Editing a nanobody against an iron-only hydrogenase system regulator

The starting design was a nanobody modelled against an iron-only hydrogenase system regulator from an Actinomycetota bacterium. All structures and binding changes here came from computer prediction, with nothing measured in the lab.

Target sequence: MTSKSHLTARALVLASGPDNPAAAEVVSKTLSQFVYELIELQRIDLGGRTIIALLIAHDPAHFEAIRLDLEKMGPETNLDIAILEIED

Starting nanobody: QVQLQESGGGLVQAGGSLRLSCAASGSVSGINQMGWYRQAPGKLRELVAAIARSGNTAYADSVKGRFTISRDNAKNTVYLQMNSLKAEDTAVYYCNAARHIDLEQTTYWGQGTQVTVSS

Modelled complex:
């Protein structure tokens, strides 16, 4: 049995909105209030929109706080933001 | 670029305490997360504890209640107070700092400091 790190939960953060150079900054600043590890980042600019996907590792206890903070920022910044827990 | 200077490792008997320190220097603006990882021979490097600039913390289950991470944001320094040390805590401890610019997380590592817990 391997010992587990407390950053054992994985989440996919998805953000999209009109092509806006500030979109990445909003997501980044929101996440930076929490301990997390960036596993993978994809960014696509298509049809005048920005689509951002981040796979992060985080403390399982922090998921709801991360979700609420991200959801709060979406309307203020014209971004559609969602977060999903990912099972290994 | 960011340089990490670790100190405080050594040899200690089981049940004892050590305090690790790690000071960041160089291009330290944008460092939002600091922490400690450890690696024992034949094992993967694992998170021990981390702390965000906000004060939000995360701990490995194996150290919860025994280790405390703290930081001094003005000094860009992170501390790990290790109490009730066990033989299983023997490892090289690496300081880690993460700078967040845009969506990127750029990580920096110290050279490691050996902690050896004897019984």

Numbering runs straight along each chain, with no antibody scheme. The binder's CDR3 lay between a target helix and the neighbouring strands, with Leu103 among the target's Ala24, Val27, Ser28, Leu41, Ile52 and Leu54. The binder's Gln105 hydrogen-bonded to the target backbone at Tyr36 and Leu38. CDR1 and CDR2 covered the target's Ser32 to Tyr36, while the binder's framework reached the target's His6, Leu7 and Glu37. Each mutant was compared with the parent sequence, meaning the best design up to that point.

1. The first mutant combined N32Q and H100Y. The binder's Asn32 and His100 both rested on the target's Ser32, and His100 also hydrogen-bonded to it and touched the target's Tyr36. With these edits, affinity was predicted to decrease sharply. No reliable pose emerged. Both replacements were larger and may have crowded this spot, but neither was tested alone.

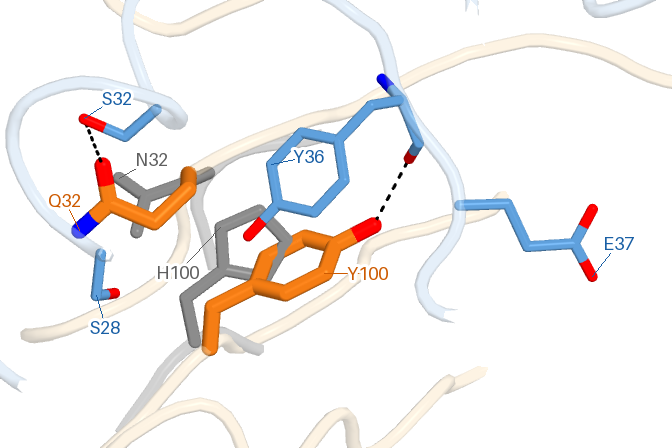
H100Y and N32Q near the target's Ser28, Ser32, Tyr36 and Glu37, with old side chains gray, new ones orange and target residues blue. These views use one predicted model apiece and draw its polar contacts as dashes; only those that persist from model to model count as bonds in the text.

2. V28T and A52P changed Val28, which had no consistent target contact, and Ala52, which grazed the target's Ser32 to Val35. Provided both were present, the binder's modelled hold loosened greatly, and its position became uncertain. Proline restricts the backbone and may have distorted CDR2, though V28T could also have contributed.

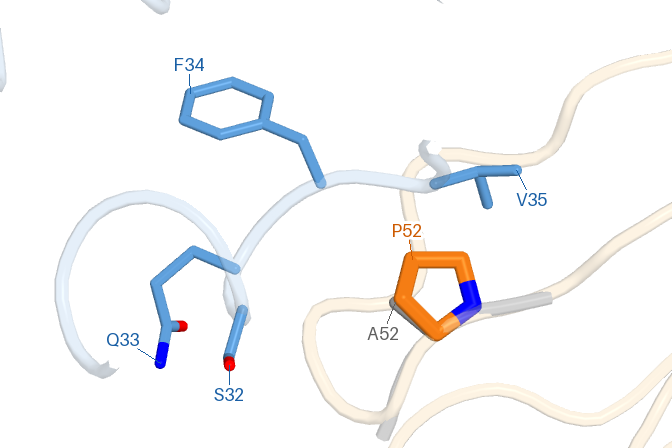
A52P beside the target's Ser32, Gln33, Phe34 and Val35.

3. V28T was next paired with E104Y, at a CDR3 glutamate that brushed the target's Leu38 and Leu41. These edits greatly weakened predicted binding and left no dependable pose. The sparse original contacts did not explain so large a loss.

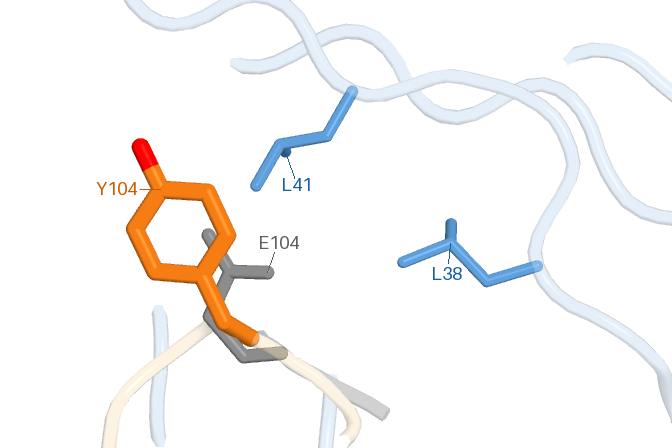
E104Y near the target's Leu38 and Leu41.

4. A58S added a hydroxyl to a CDR2 alanine lying against the target's Val35. With this edit alone, affinity was expected to fall steeply. The binder could not be placed with confidence, and the contacts offered no clear reason for such a response to a small change.

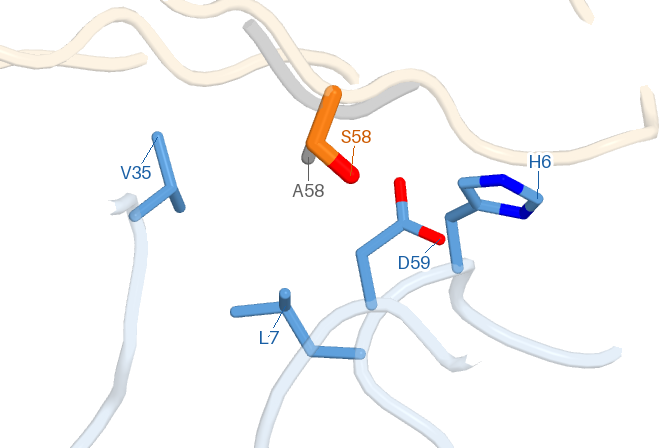
A58S among the target's His6, Leu7, Val35 and Asp59.

5. D102T replaced an aspartate that formed a salt bridge with the target's Arg43 and, through its backbone, a hydrogen bond with the target's Ser28. With threonine present, the predicted hold became far looser, with no settled pose. Losing the charge may have mattered, as may putting a branched side chain into the loop beside the binder's Leu103.

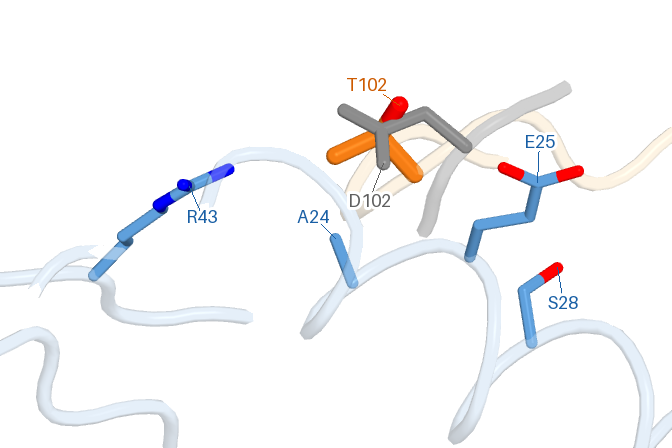
D102T near the target's Ala24, Glu25, Ser28 and Arg43.

6. A50M and L103R altered Ala50, which sat on the target's Val35, and Leu103, which filled the pocket between the target's helix and strands. The pair severely weakened computed binding, and no trustworthy complex formed. A charge in that mostly hydrophobic pocket was a likely cause, although methionine might also have been too long for its site.

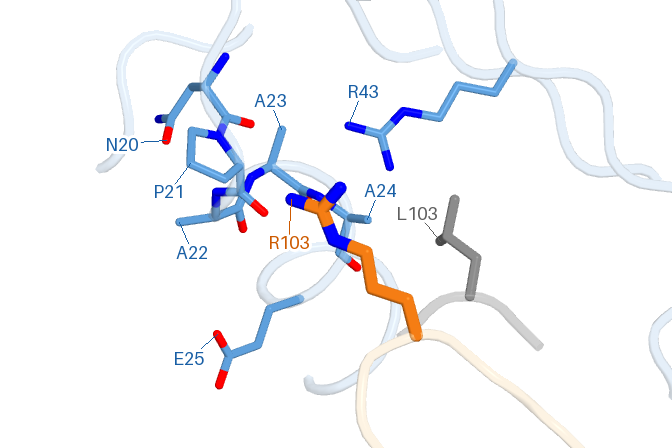
L103R near the target's Asn20 to Glu25 and Arg43.

7. Y59N and E104D came next. The binder's Tyr59 hydrogen-bonded through its backbone to the target's His6, while Glu104 lightly touched the target's Leu38 and Leu41. With both edits, predicted affinity decreased sharply and the pose was unresolved. Asparagine could in principle make the same backbone bond, and aspartate kept the charge, so the contacts gave little explanation.

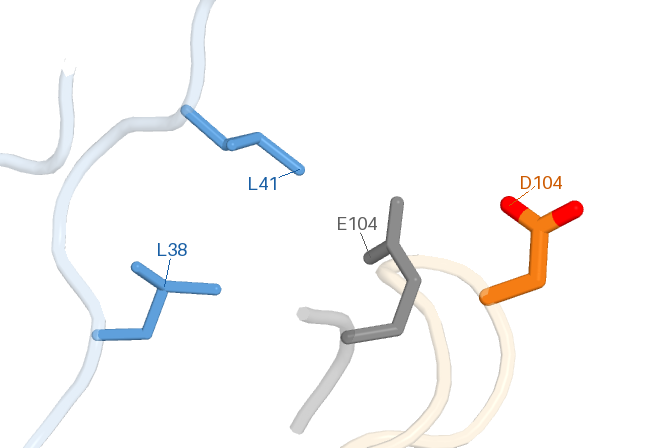
E104D beside the target's Leu38 and Leu41.

8. T57S accompanied Y59N, trimming a threonine that skimmed the target's Val35 and His62 and again replacing the tyrosine whose backbone met the target's His6. With these present, the modelled hold loosened drastically, and no convincing pose appeared. Both mutants containing Y59N had now fared badly, which cast suspicion on it without isolating it.

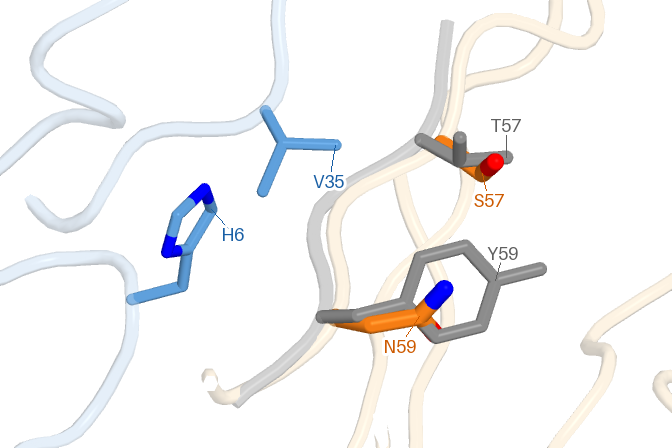
T57S and Y59N near the target's His6 and Val35.

9. R53I swapped a CDR2 arginine with no lasting target contact for isoleucine. This edit strengthened predicted binding, and the mutant became the parent sequence. Ile53 only grazed the target's Ser32, but the binder's Ala52 now packed against the target's Phe34. The benefit was probably indirect, with CDR2 settling closer once the long, charged side chain was gone.

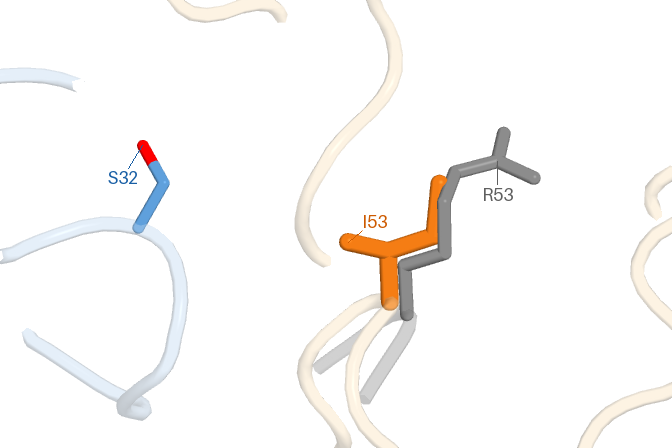
R53I next to the target's Ser32.

10. Y59L and H100D changed Tyr59, which made no stable contact in this parent, and His100, which bonded to the target's Ser32 and lay against its Tyr36. With both edits, affinity was predicted to decrease. Leu59 stayed clear of the target, while Asp100 hydrogen-bonded to the target's Ser28 and Tyr36. The binder's Asp102 came up against the target's Ala24 and like-charged Glu25, and Gln105 lost its bonds to the target backbone. A shift in CDR3 had apparently cost more than the new bonds returned.

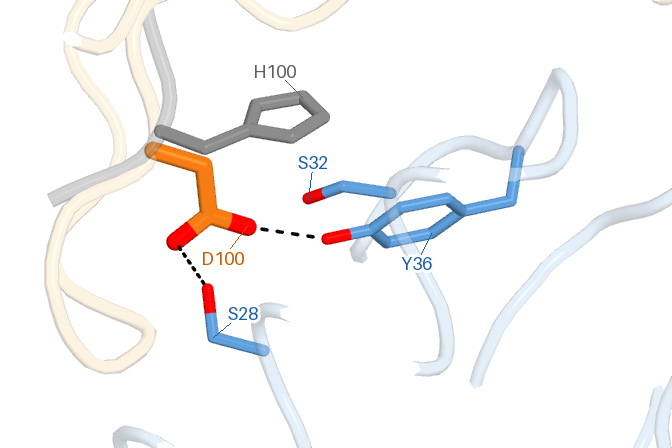
H100D with the target's Ser28, Ser32 and Tyr36.

11. N56I and L103F replaced Asn56, then hydrogen-bonded to the backbone of the target's Gln33, and the pocket-filling Leu103. Provided both were present, the computed hold was much looser, with no reliable placement. Isoleucine could not make that side-chain bond, and phenylalanine may have been too bulky for the pocket.

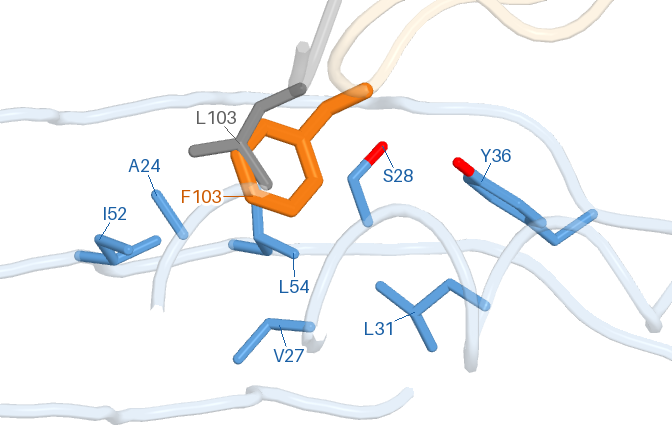
L103F among the target's Ala24, Val27, Ser28, Leu31, Tyr36, Ile52 and Leu54.

12. I51L was combined with D102T. Ile51 brushed the target's Val35, and Asp102 kept its backbone bond to the target's Ser28 but had no salt bridge in this parent. The pair weakened predicted binding. Leu51 touched Val35 just as lightly, while Thr102 only skimmed the target's Ala24 and Ser28. The binder's His100 lost the target's Ser32, and Gln105 lost its bond to the target's Tyr36. Taken with mutant 5, this suggested that threonine disturbed the shape of CDR3.

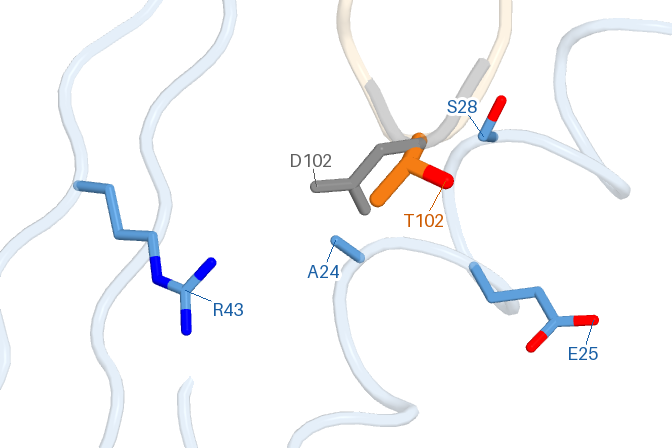
D102T beside the target's Ala24, Glu25, Ser28 and Arg43.

13. Y59L and L103F changed a tyrosine with no regular target contact and the leucine in the target's pocket. With these edits, expected affinity dropped steeply, and no credible pose remained. Phenylalanine had now featured in two large losses with different partners, consistent with a pocket sized for leucine.

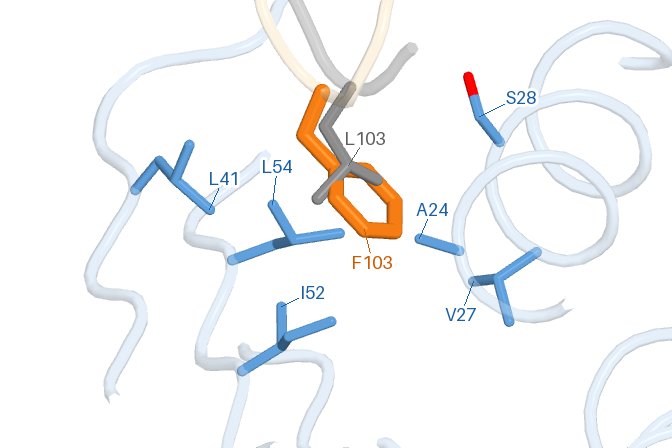
L103F with the target's Ala24, Val27, Ser28, Leu41, Ile52 and Leu54.

14. E104Y and T107L enlarged Glu104, at the edge of the target's Leu38 and Leu41, and Thr107, which had no steady partner. With both present, the predicted hold loosened greatly and the pose was undefined. Every mutant at position 104 had done poorly, so glutamate may have supported the loop, although it was never changed alone.

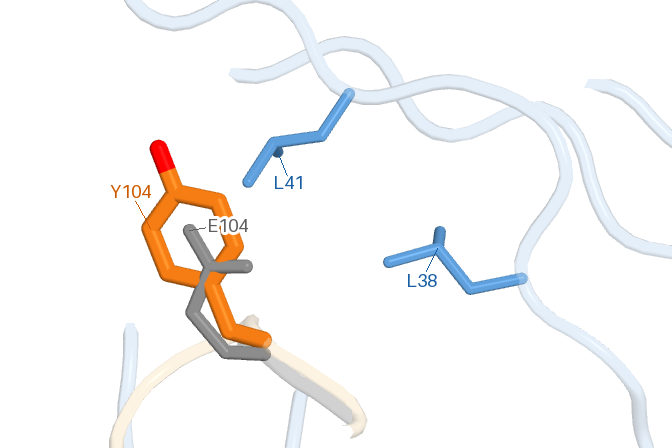
E104Y beside the target's Leu38 and Leu41.

15. I51P and S54R altered Ile51, in slight contact with the target's Val35, and Ser54, which rested on the target's Gln33 and hydrogen-bonded to its backbone. These edits severely weakened modelled binding, leaving no firm pose. Proline may have disrupted the base of CDR2, or arginine may have been a poor substitute for the short hydroxyl.

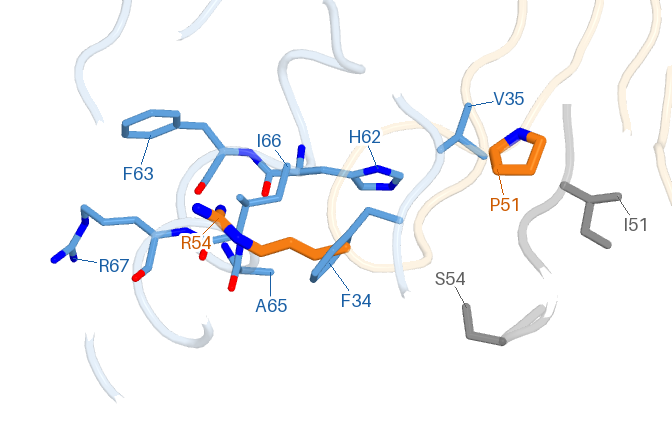
S54R and I51P near the target's Phe34, Val35, His62, Phe63 and Ala65 to Arg67.

16. S54F and T57V removed the hydroxyls of Ser54, bonded to the target's Gln33 backbone, and Thr57, which grazed the target's Val35, Asp59 and His62. With this pair, affinity was predicted to decrease. Val57 kept the same light contacts, and Phe54 lay on the target's Gln33 without the hydrogen bond. The binder's His100 also switched its bond from the target's Ser32 to Tyr36. Losing the bond from Ser54 was a plausible cause.

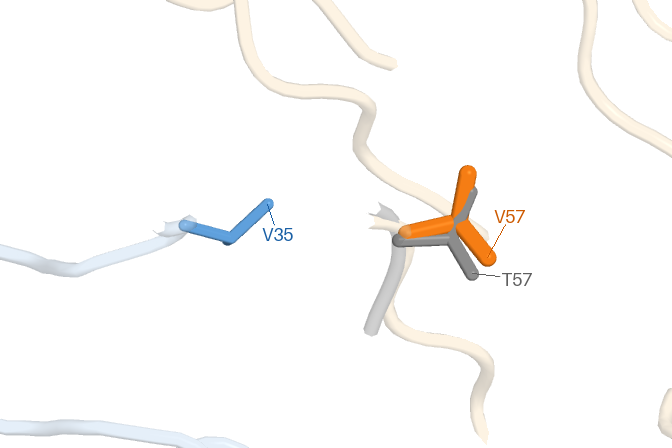
T57V next to the target's Val35.

17. N32E and A58S changed Asn32, which touched and hydrogen-bonded to the target's Ser32, and Ala58, which sat on the target's Val35. Provided both were present, the modelled hold tightened greatly, and this became the parent sequence. Glu32 still lay on Ser32 but lost the bond, and the binder's His100 stopped packing there. Ser58 stayed on Val35, met the target's Asp59, and hydrogen-bonded to both that residue and the target's His6. The binder's Glu46 and Ala60 gained contact with the target's Lys4 and His6, respectively. The new bonds offered a likely explanation, but A58S alone had been very unfavorable in mutant 4, so any benefit seemed to depend on N32E, R53I or both.

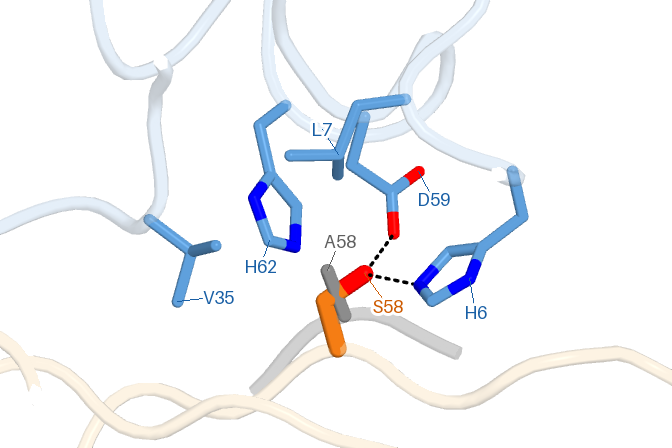
A58S with the target's His6, Leu7, Val35, Asp59 and His62.

18. T57Y and Y59L replaced Thr57, which skimmed the target's Val35 and His62, and Tyr59, which now brushed the target's His6. The pair strengthened predicted binding and was carried forward. Both new residues kept those faint contacts. The binder's His100 packed on the target's Ser32 again, while its Leu44 left the target's Thr2. These small shifts did not clearly explain the gain, but the earlier losses involving Y59L now looked more likely to stem from its partners.

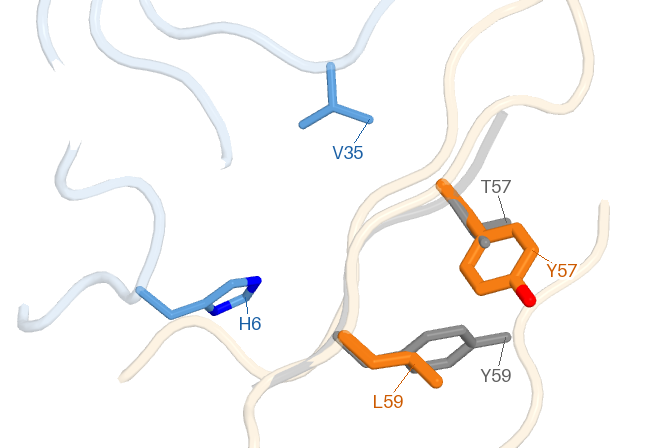
T57Y and Y59L beside the target's His6 and Val35.

Mutant 18 was the best design overall, carrying N32E, R53I, T57Y, A58S and Y59L. It had a confidently modelled interface and was predicted to bind far better than the starting design.

Final nanobody: QVQLQESGGGLVQAGGSLRLSCAASGSVSGIEQMGWYRQAPGKLRELVAAIAISGNYSLADSVKGRFTISRDNAKNTVYLQMNSLKAEDTAVYYCNAARHIDLEQTTYWGQGTQVTVSS

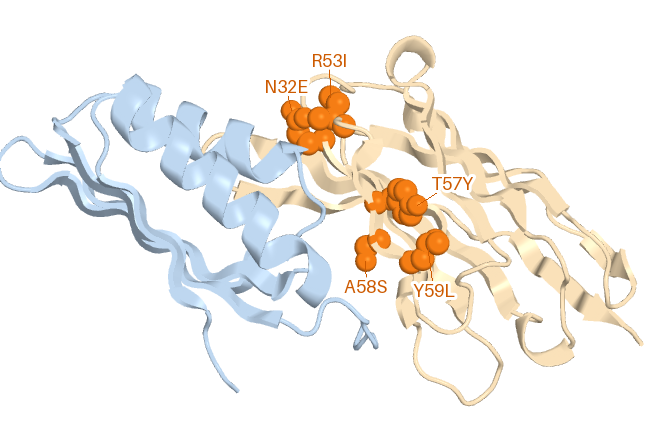
The final complex, with the target pale blue, the binder pale orange and side chains that differ from the start as orange spheres.

For this target, the predictions favored leaving the binder's CDR3 intact. Leu103 supplied a medium-sized aliphatic side chain for the pocket, His100 met the target's Ser32, and Gln105 bonded to the target's strand backbone, with Asp102 and Glu104 best kept between them. Along the target's Gln33 to Val35, they favored small binder residues at 50 and 52, hydrogen-bonding side chains at 54 and 56, and isoleucine over arginine at 53. Alongside Ile53 and Glu32, the binder's Ser58 could reach the target's His6 and Asp59, and Tyr57 with Leu59 improved the prediction further. The binder's Gln33, Tyr37 and framework residues 45 to 47 also contributed contacts but were never varied.

The predictions argued against threonine at binder position 102 and, less firmly because the edits came in pairs, against charged or aromatic residues at 103, replacing His100 or Glu104, bulk at 54, asparagine at 59, and proline at 51 or 52.